Scientist: The target is an HTH cro/C1-type domain-containing protein from Desulfovibrio.

Target sequence: MTIEKDPPLSAAVGAIISERRKRMGLTQAQLAEHLDITQDSLSRMEKGIIAPKFSRLQLIADTLGCSVADLFRQQDEPSEQLAKSIAEKISCLPLELQSLVIEQVESTVNTLKKISEK

Starting minibinder: SELDRLIREAAREARREVAKRYVISNEEFREAVRTITRVLKRRGLRPSEETLFKIILSVAAFVAEAGFEDDEEYFLEVLAEVVIENALQ

A model of the two together, with the target as the first chain:
């Protein structure tokens, strides 16, 4: 029986951290500072050479604007990833306030559509 | 149960495989398997032995690298949920 070759989970986690960091416009040095680790440690973590400690996962997720579960999930579509991140960020708000966030998102999207469709 | 038997068989194979590349305590490995079992039973999932092997190996390898200390069962359960979800897509 041949086991299908998959990247190690630590490599997948590292890739997710790297992608989310880059989307936020942060350098490795900047993210490492937020996490109170060395840049070399973050570089190794992003390459999958070391795994983040369980105790650090919540801070990593908070800094990257995602849930802890998102650190383990492969990303499908950027828009789907963004939607999940938004939902998680606003989940602590009363539903009334969540609706206001949705209205702001719709307004922003409509504005950006006009700019992109010249 | 049949699920328990398949899990034990898959865990034995995964224990041998993870030990080739990682150092993991018996307690850490056992906790990983218990967490996976709990999630599978709660979700009513019955994966094949091969799929169970992949799930256990992935979780155990990550635990070995990350270190499992203190009151970290919440994070282990999150990891197990996502690994199981990914394996059964």
């Amino acid at each position: 029986m041949t086991i299908e070759k998959d990247p190690p989970l630590s490599a997948a986690v590292g890739a997710i951290i790297s992608e989310r960091r880059k989307r936020m416009g942060l350098t490795q040095a900047q993210l490492a500072e937020h996490l109170d680790i060395t840049q070399d440690s973050l570089s190794r973590m992003e390459k999958g050479i070391i795994a983040p400690k369980f105790s650090r996962l919540q801070l990593i997720a908070d800094t990257l604007g995602c849930s802890v579960a998102d650190l383990f999930r492969q990303q499908d579509e950027p828009s789907e990833q963004l939607a999940k991140s938004i939902a998680e960020k606003i989940s602590c708000l009363p539903l009334e306030l969540q609706s206001l966030v949705i209205e702001q998102v719709e307004s922003t999207v409509n504005t950006l559509k006009k700019i992109s469709e010249k | 149960s049949e699920l328990d038997r398949l899990i034990r068989e898959a865990a034995r194979e995964a224990r041998r495989e993870v030990a080739k590349r990682y150092v993991i305590s018996n307690e850490e490995f056992r906790e990983a398997v218990r967490t996976i079992t709990r999630v599978l039973k709660r979700r009513g999932l019955r994966p094949s032995e091969e799929t169970l092997f992949k799930i256990i190996l992935s979780v155990a390898a990550f635990v070995a690298e990350a270190g499992f200390e203190d009151d970290e069962e919440y994070f282990l359960e999150v990891l197990a949920e996502v690994v199981i979800e990914n394996a059964l897509q």

Colleague: All structures and outcomes here are computed, and no experiment backs what they say about binding.

Scientist: What do F62L and L79F do to the binder?

Colleague: Together they are predicted to weaken binding greatly. Binder Phe62, in helix 3, lies against a largely nonpolar target patch including Leu9, Val13, Pro52, Phe54 and Phe72, while binder Leu79, in helix 4, meets target Leu9, Phe54 and Phe72. The variant has no reliable placement. Losing one ring may leave a gap and adding the other may crowd the site, but the effects can't be separated.

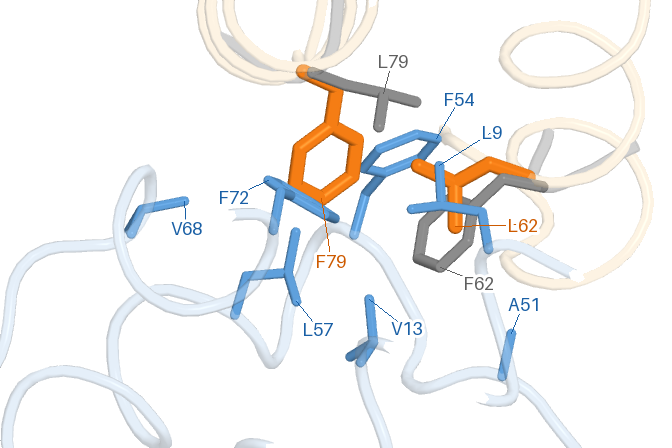
F62L and L79F overlaid on the earlier pose near target Leu9, Phe54 and Phe72, with old side chains gray, new ones orange and target residues blue. Each close-up shows one of several predicted models, with close polar atoms joined by dashes; only those that persist from model to model count as bonds in the text.

Scientist: What about K54R and S58R?

Colleague: The pair is predicted to boost binding and becomes the running best. In binder helix 3, Lys54 has no consistent contact and Ser58 only grazes target Leu9. Now binder Arg54 rests on target Ile3, while Arg58 packs against target Leu9 and hydrogen-bonds to the Pro7 backbone. Arginine's reach may suit the target's N-terminal tail, though neither change can take the credit yet.

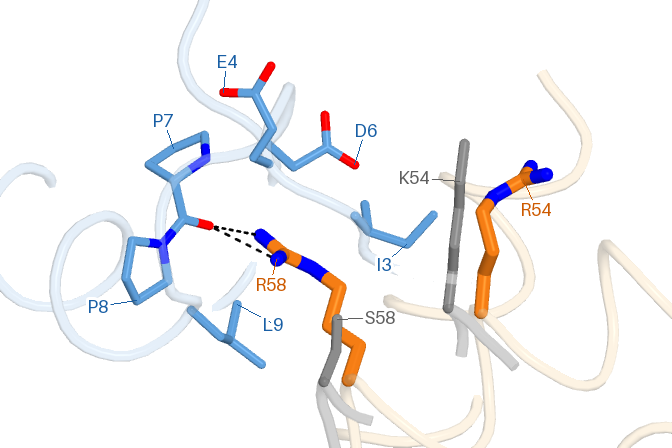
K54R and S58R beside target Ile3, Asp6, Pro7 and Leu9.

Scientist: How does G67P fare?

Colleague: It scores below the running best and is dropped. Either residue, in the binder loop after helix 3, only brushes target Phe54, but binder Val63 loses its packing on that ring. Proline restricts the backbone, so it may reshape a turn that relies on glycine's flexibility.

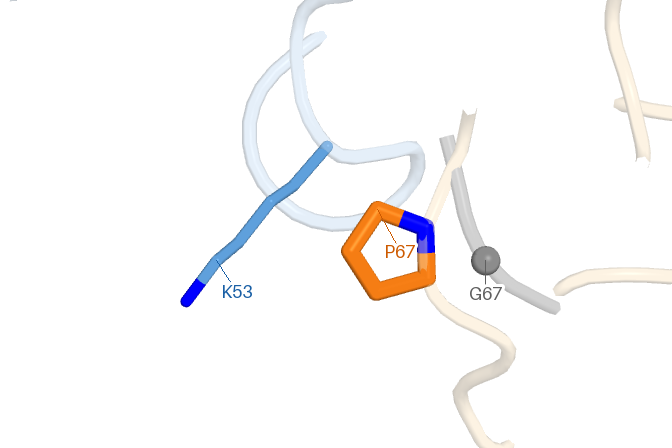
G67P near target Lys53.

Scientist: And F62Y?

Colleague: That is a predicted gain, and it is carried forward. Binder Tyr62 keeps the ring's packing on target Leu9, Ser10, Ala51, Pro52, Phe54 and Phe72, and adds a hydrogen bond to the Pro52 backbone. The hydroxyl probably helps by finding a polar partner without disturbing the fit.

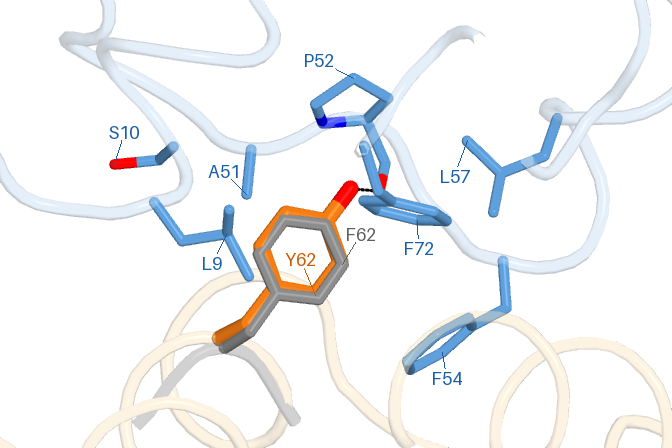
F62Y among target Leu9, Ala51, Pro52, Phe54 and Phe72.

Scientist: What happens with R58Y?

Colleague: It is predicted to be harmful, so the binder keeps Arg58. Tyrosine trades the contacts with target Pro7 and Leu9 for packing and a hydrogen bond at Asp6, and binder Arg54 picks up target Met1. Those contacts don't clearly explain the loss, though a rigid ring may hold the target's tail less favorably.

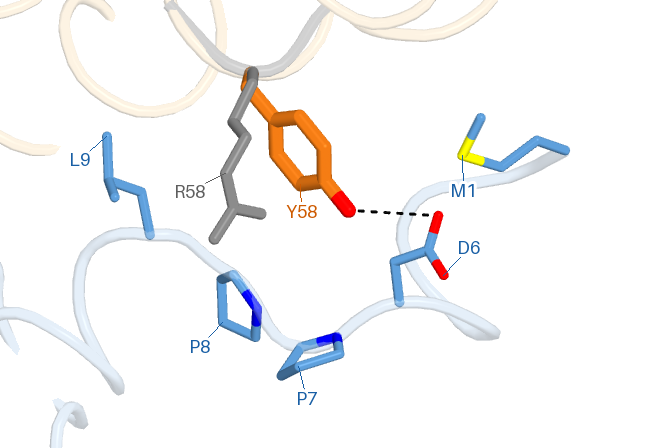
R58Y beside target Asp6, Pro7 and Leu9.

Scientist: Suppose we combine Y62F and F75M?

Colleague: The result is a predicted loss, and both are set aside. Binder position 62 keeps its packing but gives up the hydrogen bond to target Pro52. In binder helix 4, Met75 still meets target Phe54, Gln58 and Val68, but misses Leu57, which the phenylalanine reaches. The missing hydroxyl could be enough, so methionine's share is uncertain.

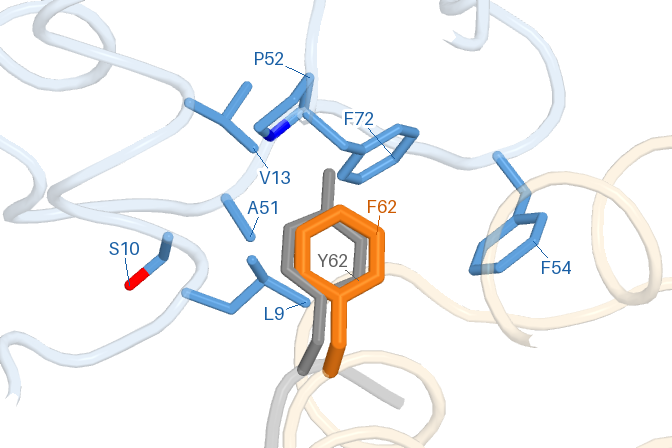
Y62F with target Leu9, Pro52, Phe54 and Phe72.

Scientist: Where do R58T and V82D land?

Colleague: Far below the running best. No dependable complex emerges, so neither stays. Binder Arg58 normally contacts target Pro7 and Leu9, and binder Val82, in helix 4, sits against target Ala69, Phe72 and Arg73. Despite that nearby positive charge, burying aspartate against nonpolar groups is probably costly. Threonine, a poor helix former, may contribute too.

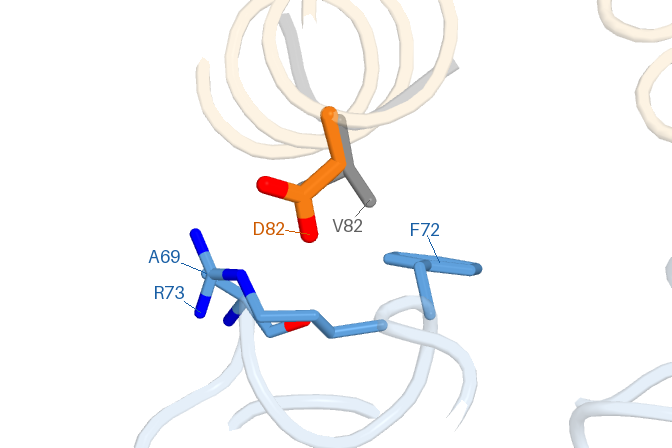
V82D overlaid on the earlier pose beside target Ala69, Phe72 and Arg73.

Scientist: What comes of Y62I with E72N?

Colleague: They are predicted to diminish binding sharply and are discarded. The model can't place this variant with confidence. Isoleucine lacks the ring and hydroxyl that binder Tyr62 brings to the target. Asparagine shortens binder Glu72, a loop residue that lies on target Phe54 and hydrogen-bonds to the Ser55 backbone. Both rounds with an aliphatic residue at binder position 62 suggest a need for a ring, but each includes another change.

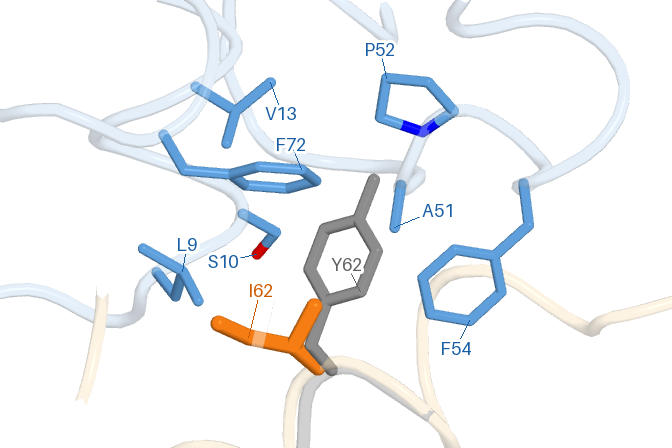
Y62I overlaid on the earlier pose among target Leu9, Pro52, Phe54 and Phe72.

Scientist: How about G67S and L79F?

Colleague: That brings a large predicted loss, and the running best stands. No trustworthy binding arrangement is found. Serine may strain the binder's loop, while phenylalanine adds bulk where binder Leu79 already meets target Leu9, Phe54 and Phe72. L79F now appears in two large losses, which suggests crowding without isolating it.

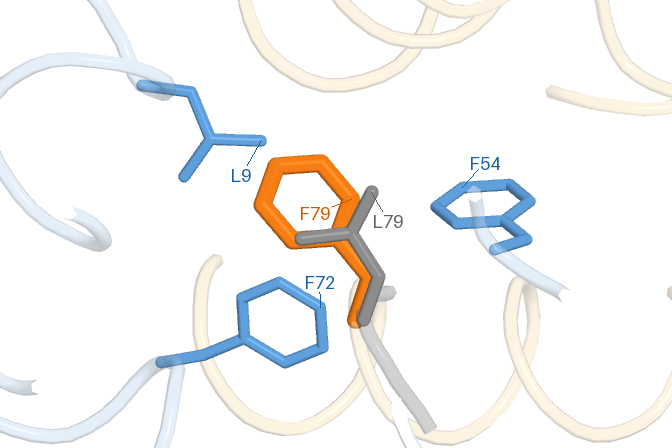
L79F beside target Leu9, Phe54 and Phe72.

Scientist: What is the effect of A66P and L76I?

Colleague: They are predicted to be very harmful, and neither is kept. Binder Ala66, late in helix 3, lightly skirts target Ala51 through Phe54, and binder Leu76, in helix 4, just grazes target Phe54. Such light contacts hardly explain why the variant has no reliable pose. Proline lacks the backbone hydrogen a helix needs, so distortion is plausible, though the branched isoleucine may also matter.

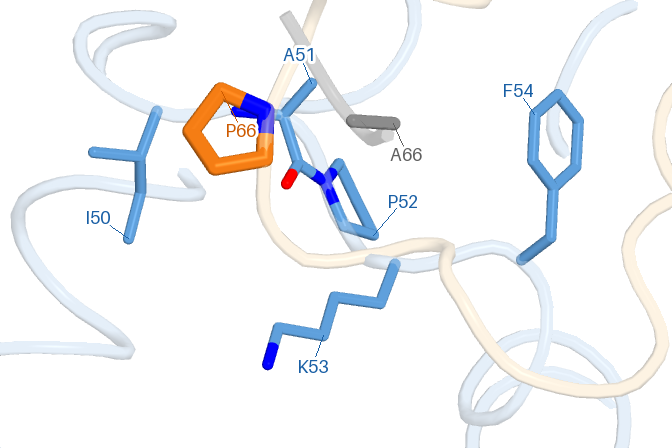
A66P overlaid on the earlier pose near target Ala51, Pro52, Lys53 and Phe54.

Scientist: What if R58S restores the original serine?

Colleague: It is predicted to be harmless, with no gain to displace the running best. Binder Ser58 loses the hydrogen bond to target Pro7 and only skims Leu9. Those contacts therefore seem dispensable, which points toward K54R as the more useful half of the earlier arginine pair.

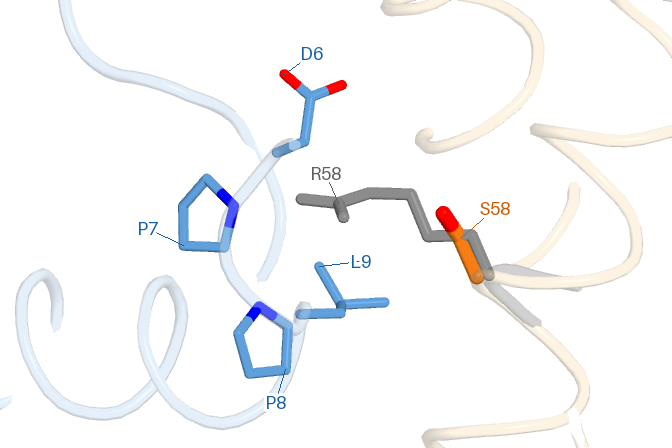
R58S near target Asp6, Pro7 and Leu9.

Scientist: And R58N?

Colleague: It scores about level with the running best, so arginine stays. Like serine, binder Asn58 makes only glancing contact with target Leu9. The tyrosine's predicted loss thus seems to come from something the ring does, since giving up arginine's contacts costs little.

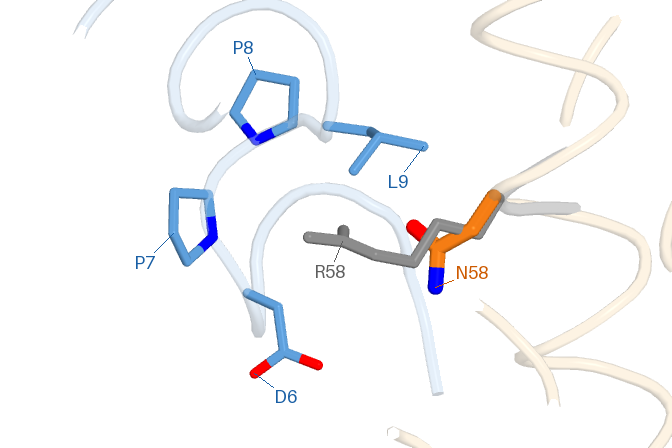
R58N near target Asp6, Pro7 and Leu9.

Scientist: What does L79A do?

Colleague: It is predicted to strengthen binding and joins the running best. Binder Ala79 retains target Phe72 but lets go of Leu9 and Phe54. Its neighbors take over: binder Leu76 now packs on target Phe54, and binder Val83 on target Leu9. A smaller side chain apparently lets helix 4 settle better, which also fits the losses in both rounds with phenylalanine here.

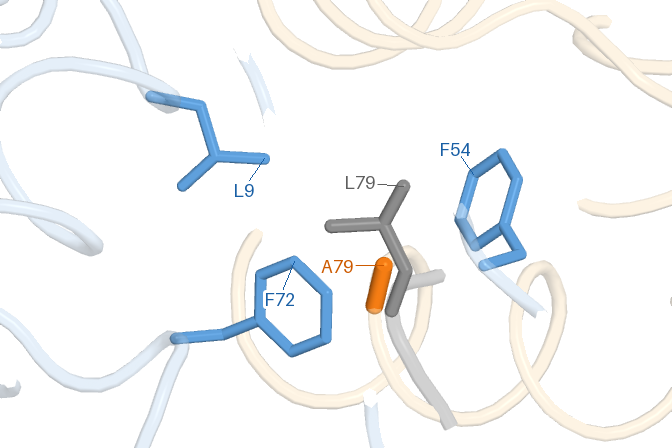
L79A beside target Leu9, Phe54 and Phe72.

Scientist: How does E72D compare?

Colleague: Predicted binding is essentially unchanged, and glutamate is retained. The shorter binder Asp72 still lies on target Phe54 but loses both the packing and the backbone hydrogen bond at Ser55. That bond appears to add little, perhaps because water can substitute for it.

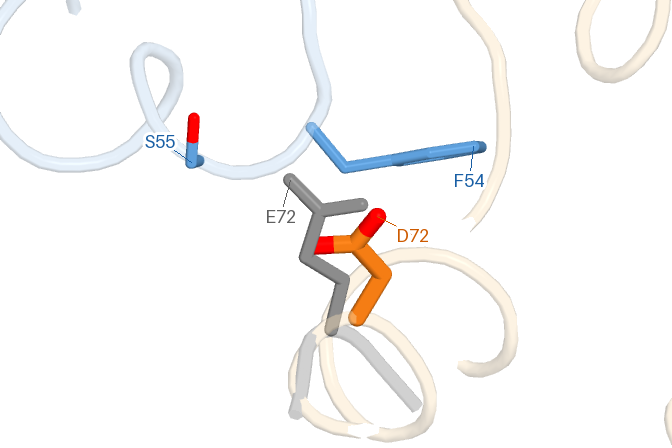
E72D next to target Phe54 and Ser55.

Scientist: What about E17D together with Y62F?

Colleague: The pair scores below the running best and is dropped. Position 17, in binder helix 1, has no lasting target contact with either residue. Binder Phe62 packs as tyrosine does, minus the hydrogen bond to target Pro52. This again supports the hydroxyl, although aspartate could also unsettle helix 1.

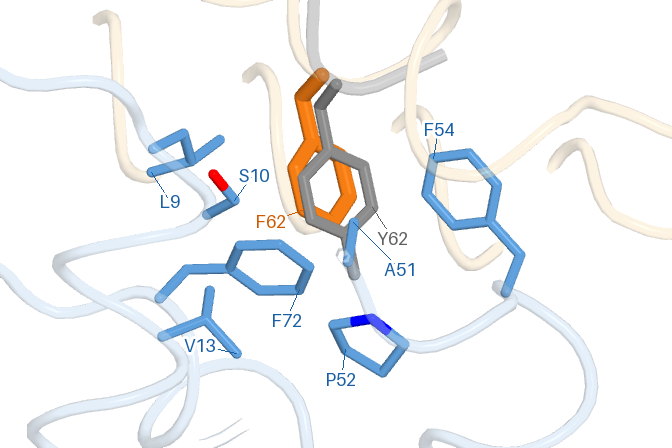
Y62F among target Leu9, Ala51, Pro52, Phe54 and Phe72.

Scientist: And E65Q?

Colleague: It is predicted to be harmless but no better, so it isn't adopted. Binder Gln65, in helix 3, preserves glutamate's hydrogen bond to target Ser10 and adds packing on Ala51. An amide can make that bond too, so the negative charge seems unnecessary.

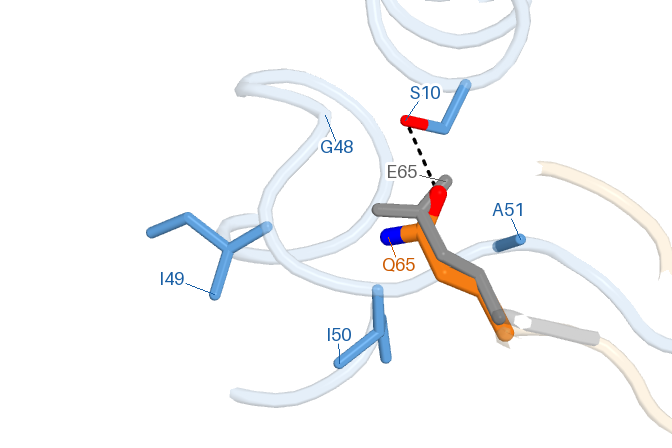
E65Q near target Ser10 and Ala51.

Scientist: What do V59I and G67P give?

Colleague: A large predicted loss, leaving the running best in place. In binder helix 3, Ile59 grazes target Leu9 where valine has no regular contact, while binder Pro67 drifts from target Phe54. Binder Ala66 gains packing on target Ala51, but binder Phe75 loses target Leu57 and binder Leu76 loses target Phe54. The proline may shift helix 4. It is predicted to be harmful alone, but isoleucine's share here is unknown.

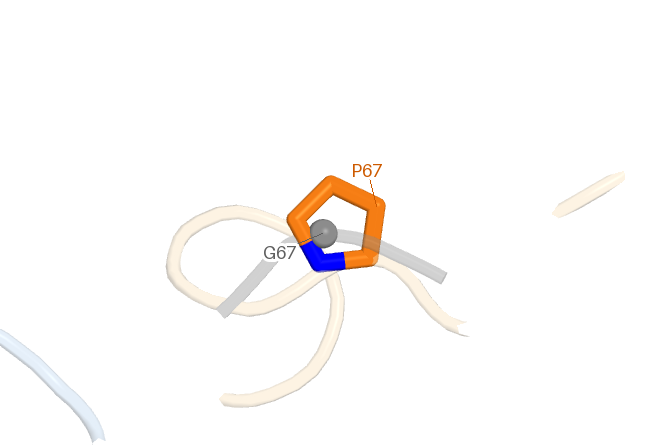
G67P, with no target residue close enough to be drawn.

Scientist: Which design comes out best overall?

Colleague: The one carrying K54R, S58R, F62Y and L79A. It scores far above the start, with a confidently predicted interface.

Final sequence: SELDRLIREAAREARREVAKRYVISNEEFREAVRTITRVLKRRGLRPSEETLFRIILRVAAYVAEAGFEDDEEYFLEVAAEVVIENALQ

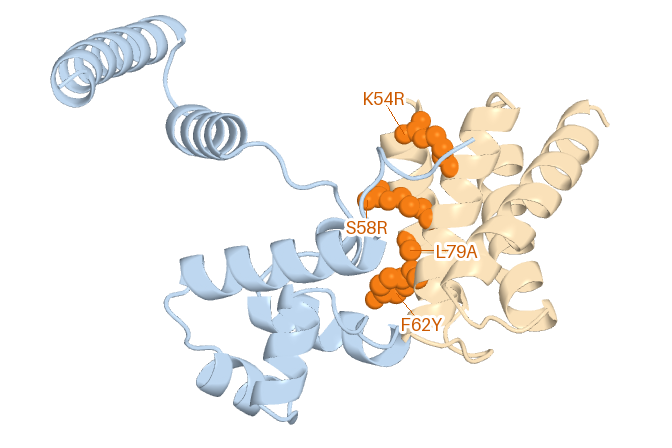
The whole final complex, with the target pale blue, the binder pale orange and side chains that differ from the start as orange spheres.

Scientist: So what does this target want from a binder?

Colleague: The predictions favor covering the nonpolar patch around target Leu9, Phe54 and Phe72 with binder helices 3 and 4. On the binder, that means tyrosine at 62, whose ring packs while its hydroxyl reaches the target's Pro52 backbone, and a small alanine at 79, which seems to let Leu76 and Val83 engage. Binder Val63, Phe68, Phe75, Val78 and Val82 complete the nonpolar face, though none is tested alone.

At the target's tail, the predictions favor binder Arg54, which in the final model forms a salt bridge with target Asp6, while binder Glu50 and Phe53 meet target Met1 and binder Leu57 meets target Ile3. The binder's polar positions are more forgiving: 58 accepts arginine, serine or asparagine, 65 glutamate or glutamine, and 72 either acid.

They disfavor tyrosine at binder position 58 and proline in place of binder Gly67. Judging only from paired changes, they also argue against an aliphatic residue at 62, proline at 66, a bulky ring at 79 and an acid at 82.